The target is a DUF721 domain-containing protein from unclassified Ignavibacteriota, possibly a single domain of it: MALDREPQDINSLFDSMPNKFNLAEKRIIVDLRNNIKEIISESFSKSVVIYDLKNGKLILKVSNPVWKTEIQLRKEQIVEKFNAYLGANIIKNIVLH

The starting binder is a 122-residue nanobody: QVQLVESGGGSVQPGESLRLSCQASGRLSALVSVAWYRQAPGKQRELVARIGPRRITEYGDSAWGRFTISRDNTRNTVYLQMTSLNVEDTAVYYCNGQSLSNSIYEGPQNYWGRGTQVTVSS

The predicted pose of the binder on its target:
């Protein structure tokens, strides 16, 4: 299924929302959950759950305190990895739960 | 290793169209993200369009409504279809590809082409 479609009015999308993409957040979350090992290592993926994505805020649940710290230190880099995987700057920030 | 080569640039009049191509020498499927950037004289390089393997796209402010990015992994090529061109679109257009390792200690790896000139003038 194509995840990107030209909206009926791209001008309206850009003017009314800084988000430049017309994507369902549910589909993005499912895609990330299914492919998290390709974005972060398998060992990290065992302790990391994609909890939610709202308004560019990716919410992760991290059960391992050491790895929570590692992710916190590298938030900006990990945002770049997720966005490279997605092919768009959808994620603006990571929040650790 | 991936090498990226842009083509399709040239001189056109305002209102005309161009299609840029970015061909990968390695497997395009090794890249998770491919983008077009442009740089006009005296300006900073800016994002024009980006596409991932699941065809999620992002467009820069200057491109919306006029440009379309597409990806053909079979031909190892990413395209930028540009329409309704105006003089402000004059720039060198660069193809960028990103690959990922699965290590949180490494960010995306970036590959850049040499660029192709687009000139829009009367």
């Amino acid at each position: 299924m194509a995840l990107d479609r030209e909206p009926q009015d791209i001008n309206s999308l850009f003017d009314s929302m800084p988000n430049k993409f017309n994507l369902a957040e549910k589909r993005i979350i499912v895609d990330l959950r299914n492919n998290i090992k390709e974005i972060i290592s398998e060992s990290f993926s065992k302790s990391v759950v994609i909890y939610d994505l709202k308004n560019g805020k990716l919410i992760l649940k991290v059960s391992n305190p050491v790895w929570k710290t590692e992710i916190q230190l590298r938030k900006e880099q990990i945002v770049e990895k997720f966005n490279a995987y997605l092919g768009a700057n959808i994620i603006k920030n990571i929040v650790l739960h | 290793q991936v090498q990226l080569v842009e083509s399709g640039g040239g001189s056109v009049q305002p209102g005309e169209s161009l299609r840029l191509s970015c061909q990968a020498s390695g497997r395009l499927s090794a890249l998770v993200s491919v983008a077009w950037y442009r740089q006009a004289p005296g300006k900073q390089r800016e994002l024009v369009a980006r596409i991932g393997p699941r065809r999620i796209t992002e467009y820069g402010d200057s491109a919306w409504g006029r440009f379309t990015i597409s990806r053909d992994n079979t031909r190892n090529t990413v395209y930028l279809q540009m329409t309704s061109l105006n003089v402000e679109d004059t720039a060198v257009y660069y193809c960028n590809g990103q690959s990922l390792s699965n290590s949180i200690y490494e960010g995306p790896q970036n590959y850049w082409g040499r660029g192709t000139q687009v000139t829009v003038s009367s």

Residues are numbered sequentially along each chain, not by an antibody scheme. The site is largely helical. The binder's CDR3 lies against the target's Ile40, Phe44 and the helix from Glu70 to Tyr85. CDR1 meets the target's Ala84 and Tyr85, while CDR2 reaches its Asp31 and loops around Phe21 and Asn89.

All structures and rankings here come from computation, not from measurements of binding. Each mutant is built from and compared with the reference, the best design so far. Substitutions are always in the binder, and the residues they contact belong to the target.

## Positions 104 and 108

How does p.Ile104Phe + p.Pro108Val compare with the starting design? It ranks about the same and is not kept. Phe104 occupies much the same hydrophobic patch as isoleucine, around the target's Phe44 and Ile78, trading Ile40 for Ile71. Other CDR3 residues gain backbone hydrogen bonds to the target's Gln77, but the binder's Ser101 loses its bond to Lys81. The gains and losses may cancel.

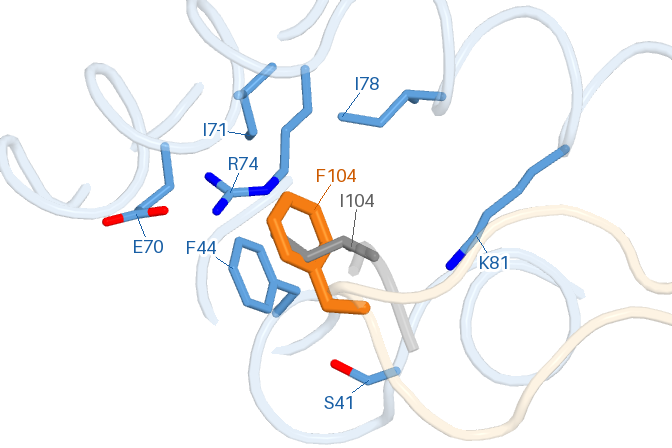
Close-up of p.Ile104Phe near target Phe44, Ile71 and Ile78, with the old side chain gray, the new one orange and the target's residues blue. Each close-up shows one of several predicted models, with close polar atoms joined by dashes; the description keeps to bonds found in a majority of the models.

## Position 108

What does p.Pro108Val do alone? The ranking is essentially unchanged, and the reference stays. Valine rests against the target's Glu80, Lys81 and Ala84 just as proline does, so the rigid ring seems dispensable.

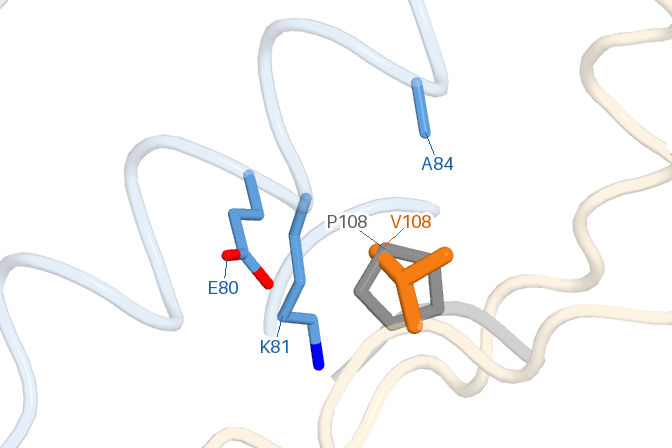
The p.Pro108Val substitution beside target Glu80, Lys81 and Ala84.

## Positions 50 and 59

What follows from p.Arg50Leu + p.Tyr59Asp in CDR2? This mutant ranks far worse, with no reliable placement on the target. In the reference, Arg50 lies against the target's Gly87 and hydrogen-bonds to Asn89, which a leucine side chain cannot do. Tyr59 only grazes the target's Lys20. Either substitution could be responsible.

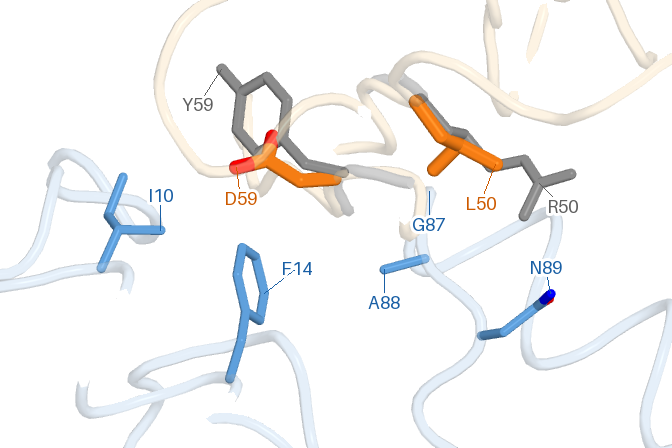
The p.Arg50Leu + p.Tyr59Asp mutant laid onto the reference pose, with target Ile10, Phe14, Gly87 and Asn89.

## Positions 33, 55 and 108

How does p.Ser33Ile + p.Arg55His + p.Pro108Gln, spanning all three CDRs, fare? It ranks worse, and its pose is uncertain. The binder's Ser33 and Pro108 both sit against the target's Ala84, whereas Arg55 has no consistent partner. Larger side chains may crowd that helix face, though the three effects cannot be separated.

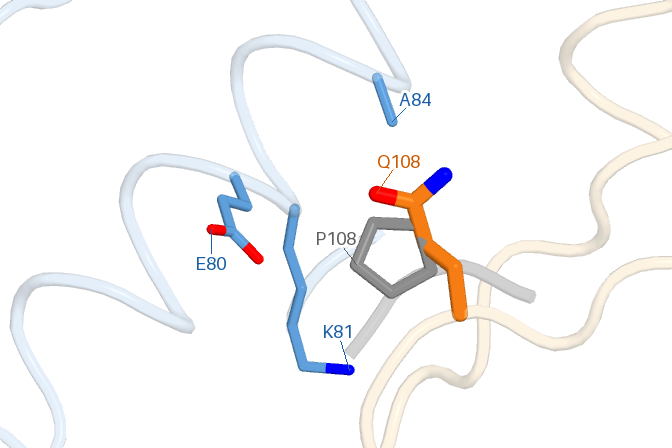
The p.Pro108Gln substitution with target Glu80, Lys81 and Ala84.

## Positions 100 and 105

Where does p.Leu100Asp + p.Tyr105Trp land? It ranks far worse and yields no trustworthy pose. Aspartate puts a charge where Leu100 offers a nonpolar surface to the target's Lys81 and Tyr85, and tryptophan enlarges the ring beside Arg74. Both are plausible costs.

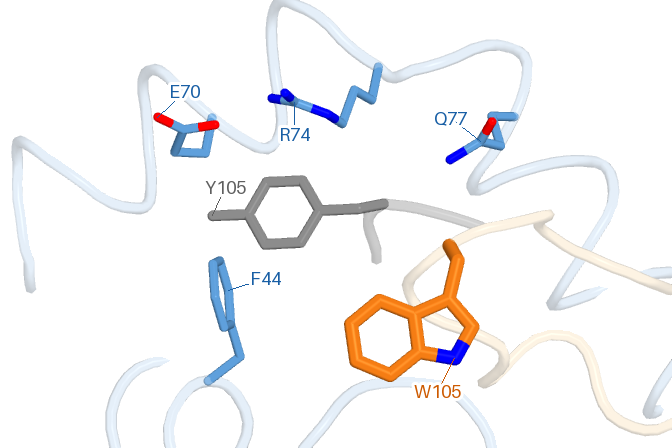
The p.Tyr105Trp substitution laid onto the reference pose, near target Phe44, Glu70, Arg74 and Gln77.

## Position 109

What is the effect of p.Gln109Arg in CDR3? The mutant ranks level with the reference and is set aside. Neither side chain keeps hold of the target, which probably explains the indifference. Elsewhere, the binder's Thr57 gains backbone bonds to the target's Gln8 and Ile10, while Arg50 loses its bond to Asn89.

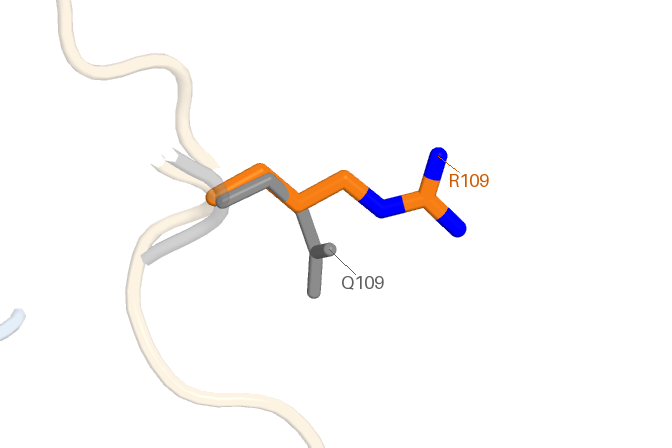
The p.Gln109Arg substitution, with no target residue close enough to draw.

## Positions 52 and 104

What happens with p.Gly52Arg + p.Ile104Val? The result ranks far worse, and no dependable pose emerges. Gly52 skims the target's Leu86 and Gly87, where arginine may have no room. Valine at 104 also offers less to fill the hydrophobic patch. The blame cannot be divided.

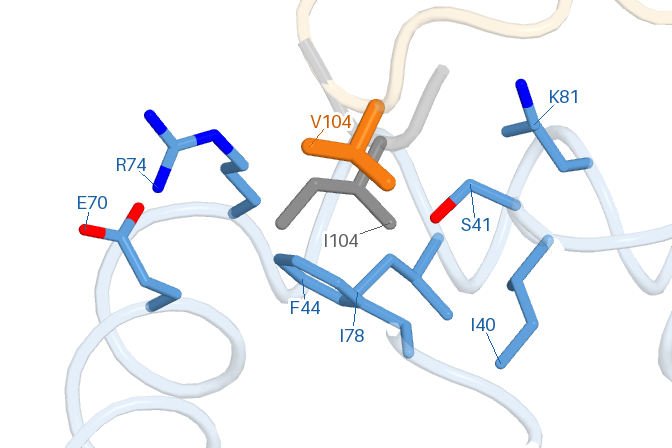
The p.Ile104Val substitution among target Ile40, Phe44, Arg74 and Ile78.

## Positions 53, 104 and 108

How does p.Pro53Lys + p.Ile104Phe + p.Pro108Val compare? It ranks better and becomes the reference, carrying all three substitutions forward. Pro53 only brushes the target's Tyr85, but Lys53 reaches Glu38 and forms a salt bridge. Phe104 sits against the target's Phe44, Ile71 and Ile78, and Val108 against Glu80 and Lys81. Since those two substitutions together made no difference earlier, the gain points to Lys53, at least in their company.

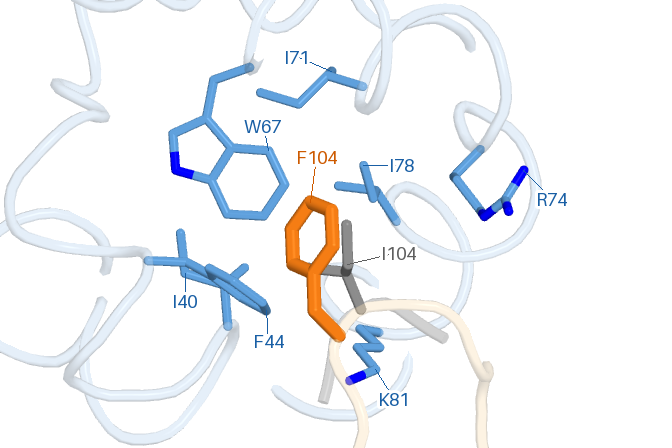
The p.Ile104Phe substitution among target Phe44, Trp67, Ile71 and Ile78.

## Position 105

What does p.Tyr105Asn bring? It ranks neither better nor worse, so tyrosine stays. The ring leans on the target's Glu70 and Arg74, while the shorter asparagine scarcely reaches Arg74 and Gln77. That aromatic contact apparently contributes little.

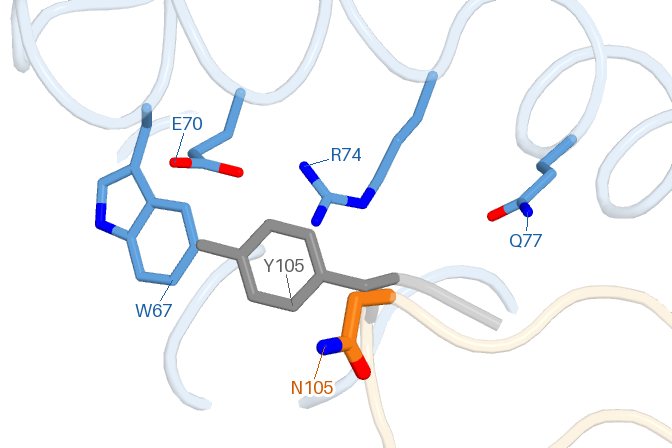
The p.Tyr105Asn substitution near target Glu70, Arg74 and Gln77.

## Positions 55 and 103

How does p.Arg55Gly + p.Ser103Asn turn out? This pair ranks better, and both substitutions enter the reference. Position 55 gives up a backbone hydrogen bond to the target's Gln8, and position 103 gives up one to Lys81. The contacts do not explain the improvement. Glycine may ease the CDR2 turn, but neither substitution is tested alone.

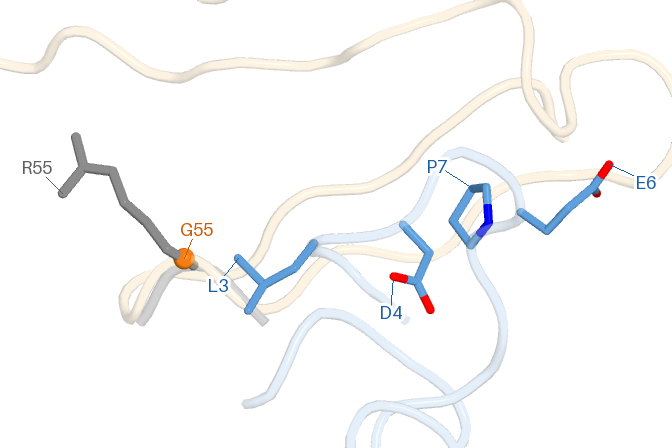
The p.Arg55Gly substitution near target Leu3, Asp4, Glu6 and Pro7.

## Positions 54 and 108

What comes of p.Arg54Ala + p.Val108Arg? The mutant ranks far worse. Ala54 keeps contact with the target's Tyr85 and picks up Leu86, but loses Asp31 and the salt bridge to it. Arg108 forms a salt bridge with the target's Glu80 while losing touch with Lys81, and CDR3 sheds backbone bonds to Gln77 and Lys81. The new charge pair is evidently not enough to offset the other changes.

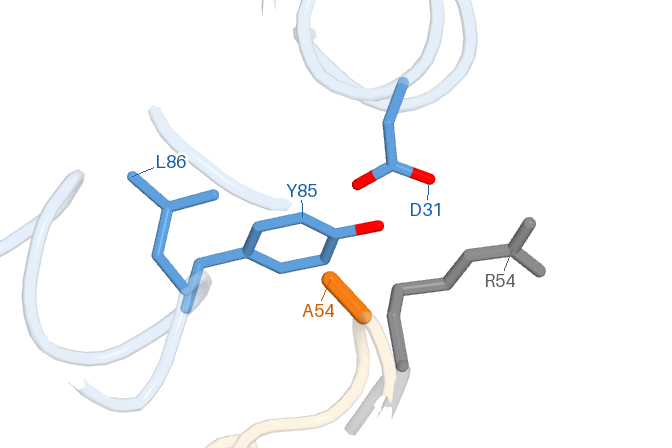
The p.Arg54Ala substitution with target Asp31, Tyr85 and Leu86.

## Positions 59 and 100

Where does p.Tyr59Leu + p.Leu100Lys stand? It ranks far worse, with no convincing placement. Tyr59 has no lasting target contact in this reference, but Leu100 nestles against the target's Ile39 and Lys81. Lysine there would bring a positive charge beside another. Both charges tried at 100 accompany large drops, though each comes with a second substitution.

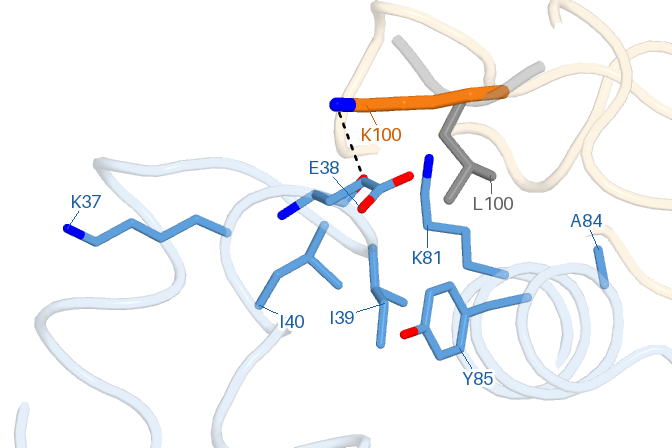
The p.Leu100Lys substitution near target Glu38, Ile39, Lys81 and Tyr85.

## Positions 54 and 103

What does p.Arg54Lys + p.Asn103Tyr do? It ranks worse. Lys54 retains the positive charge yet contacts only the target's Tyr85, losing Asp31. Tyr103 makes a backbone bond to the target's Lys81, while the binder's Phe104 leaves Ile71 and Ile78 and picks up Trp67. That displacement from the hydrophobic patch may matter as much as the change at 54.

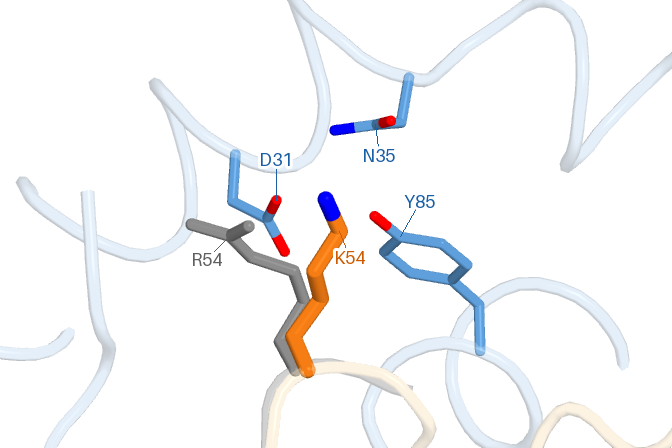
The p.Arg54Lys substitution with target Asp31, Asn35 and Tyr85.

## Positions 50, 104 and 107

How does p.Arg50Phe + p.Phe104Leu + p.Gly107Ala fare? It ranks far worse, and the binder shifts on the target. Phe50 still meets the target's Gly87. Leu104 loses Ile71 and the backbone bond to Lys81, and Ala107 presses on Gln77, which glycine only skirts. The extra methyl may nudge CDR3, but no single substitution can be blamed.

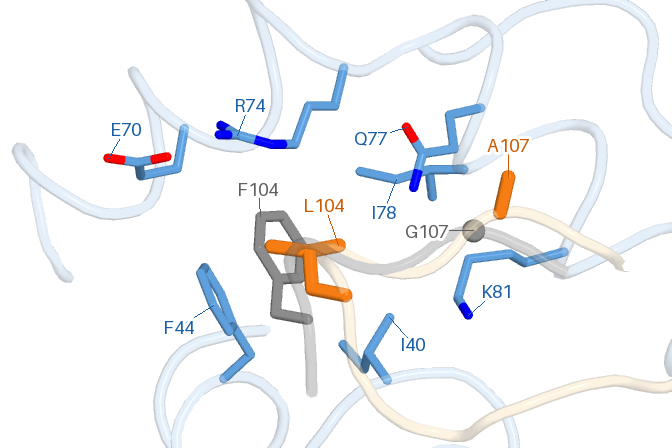
The p.Phe104Leu and p.Gly107Ala substitutions near target Phe44, Arg74, Gln77, Ile78 and Lys81.

## Positions 100, 103 and 108

What results from p.Leu100Phe + p.Asn103Gln + p.Val108Leu? The mutant ranks far worse. Phe100 adds the target's Glu38 and Tyr85 to leucine's contacts, Gln103 makes a backbone bond to Lys81, and Leu108 keeps valine's partners. Meanwhile the binder's Phe104 loses Arg74, and Tyr105 loses its backbone bond to Gln77. Three larger side chains may unseat the loop tip, even as they add contacts.

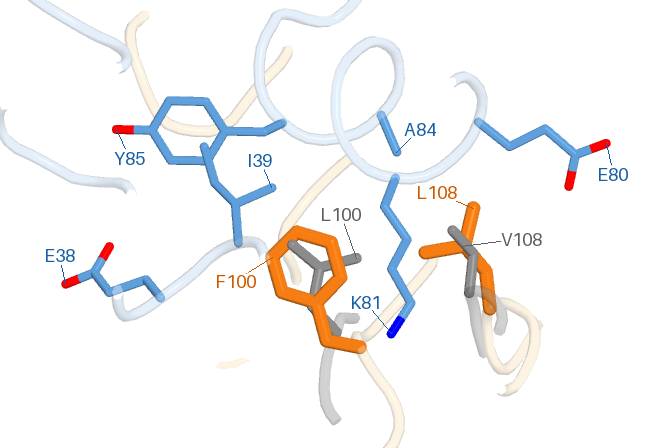
The p.Leu100Phe and p.Val108Leu substitutions near target Glu38, Ile39, Glu80, Lys81 and Tyr85.

## Position 54

What does the charge reversal p.Arg54Glu do? It ranks better, and Glu54 joins the reference. The salt bridge with the target's Asp31 gives way to two neighboring negative charges, normally a penalty. However, Glu54 hydrogen-bonds to the target's Tyr85, and the binder's Ser33 gains a bond to the backbone of Ala84. These bonds may outweigh the repulsion. The lost salt bridge alone therefore seems a poor explanation for the drops with alanine and lysine here.

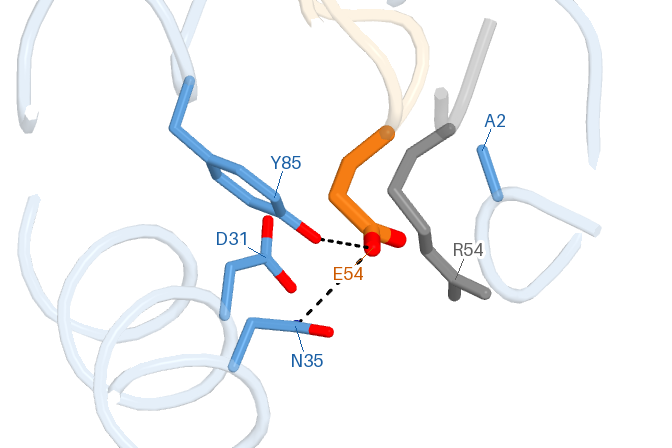
The p.Arg54Glu substitution with target Asp31, Asn35 and Tyr85.

## Positions 58 and 59

How does p.Glu58Asn + p.Tyr59Phe compare? This one ranks worse. The shorter Asn58 keeps the target's Ala88 but loses Phe21. Phe59, lacking the hydroxyl, leaves the target's Asp9 and just grazes Asn11. The binder's Ser33 also loses its bond to Ala84, suggesting a looser fit beyond CDR2.

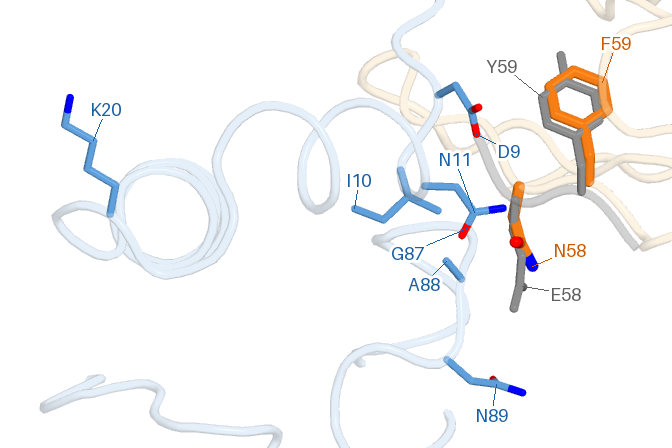
The p.Glu58Asn and p.Tyr59Phe substitutions near target Asp9, Asn11, Ala88 and Asn89.

## Positions 54 and 106

What is the outcome of p.Glu54Met + p.Glu106Pro? It ranks far worse. Met54 still lies against the target's Tyr85, but loses the hydrogen bond and the contact with Asp31. Pro106 loses the backbone bond to the target's Lys81, perhaps because its ring constrains the loop. The binder's Ser33 bond to Ala84 disappears too, so either substitution could be costly.

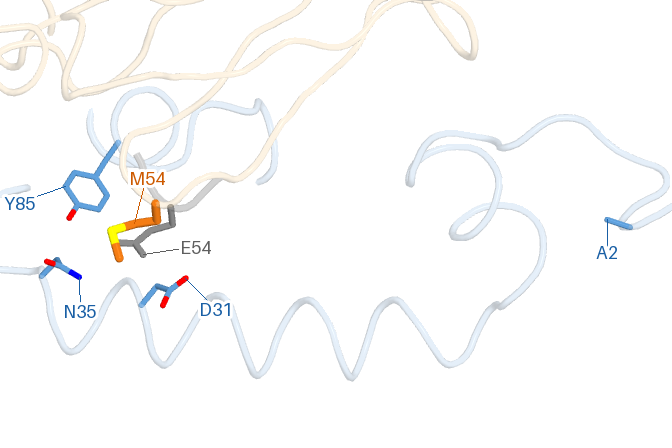
The p.Glu54Met substitution with target Asp31, Asn35 and Tyr85.

## Positions 106, 107 and 108

What happens with p.Glu106Lys + p.Gly107Met + p.Val108Ala? The combination ranks far worse. Lys106 preserves the backbone bond to the target's Lys81 but brings a like charge near it. Met107 lies against the target's Gln77, and Ala108 hardly reaches Glu80 and Ala84. Although CDR3 gains hydrogen bonds, the binder's Glu54 loses Tyr85 altogether, hinting that these changes affect the seating of CDR2.

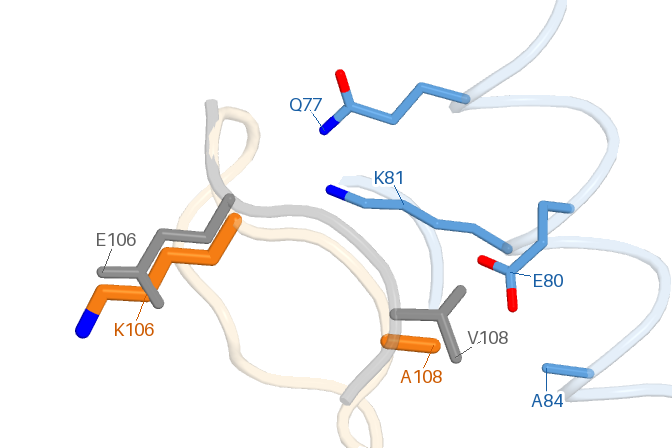
The p.Val108Ala and p.Glu106Lys substitutions near target Gln77, Glu80, Lys81 and Ala84.

## What this target wants

The best design carries p.Pro53Lys + p.Arg54Glu + p.Arg55Gly + p.Ser103Asn + p.Ile104Phe + p.Pro108Val. It ranks far better than the start, and its predicted interface is moderately confident.

Its sequence is: QVQLVESGGGSVQPGESLRLSCQASGRLSALVSVAWYRQAPGKQRELVARIGKEGITEYGDSAWGRFTISRDNTRNTVYLQMTSLNVEDTAVYYCNGQSLSNNFYEGVQNYWGRGTQVTVSS

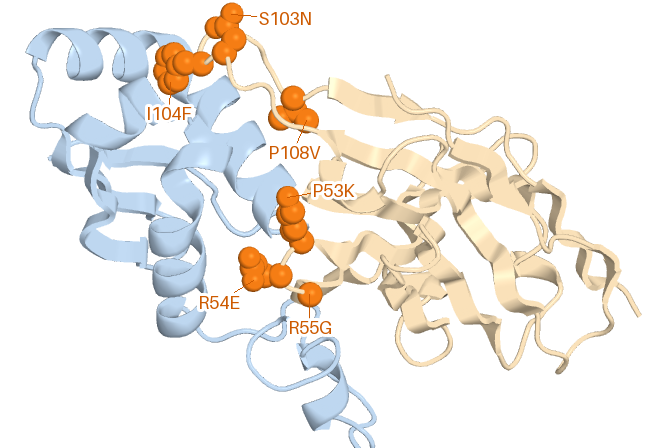
The whole final complex, with the target pale blue, the binder pale orange and side chains that differ from the start as orange spheres.

In CDR3, the predictions favor nonpolar side chains of the right size. The binder's Phe104 fills the patch formed by the target's Ile40, Phe44, Ile71 and Ile78, and isoleucine does about as well in the starting design. Leu100 covers the target's Ile39, Lys81 and Tyr85. Valine or proline suits 108, against Glu80, Lys81 and Ala84, and backbone hydrogen bonds tie the loop to Lys81. Positions 105 and 109 tolerate the single substitutions tried.

In CDR2, the best-supported gains are polar: Lys53 pairing with the target's Glu38, and Glu54 bonding to Tyr85 despite the nearby Asp31. A small Ser33 in CDR1 bonds to the backbone of the target's Ala84. Gly55 and Asn103 are favored as a pair, for unclear reasons.

The predictions disfavor mutants with charge or extra bulk at 100, valine or leucine at 104, proline or lysine at 106, or replacements for the binder's Arg50, Gly52, Glu58, Tyr59 or Gly107. Each of these warnings comes from combined substitutions, so it marks a risk rather than an established cause.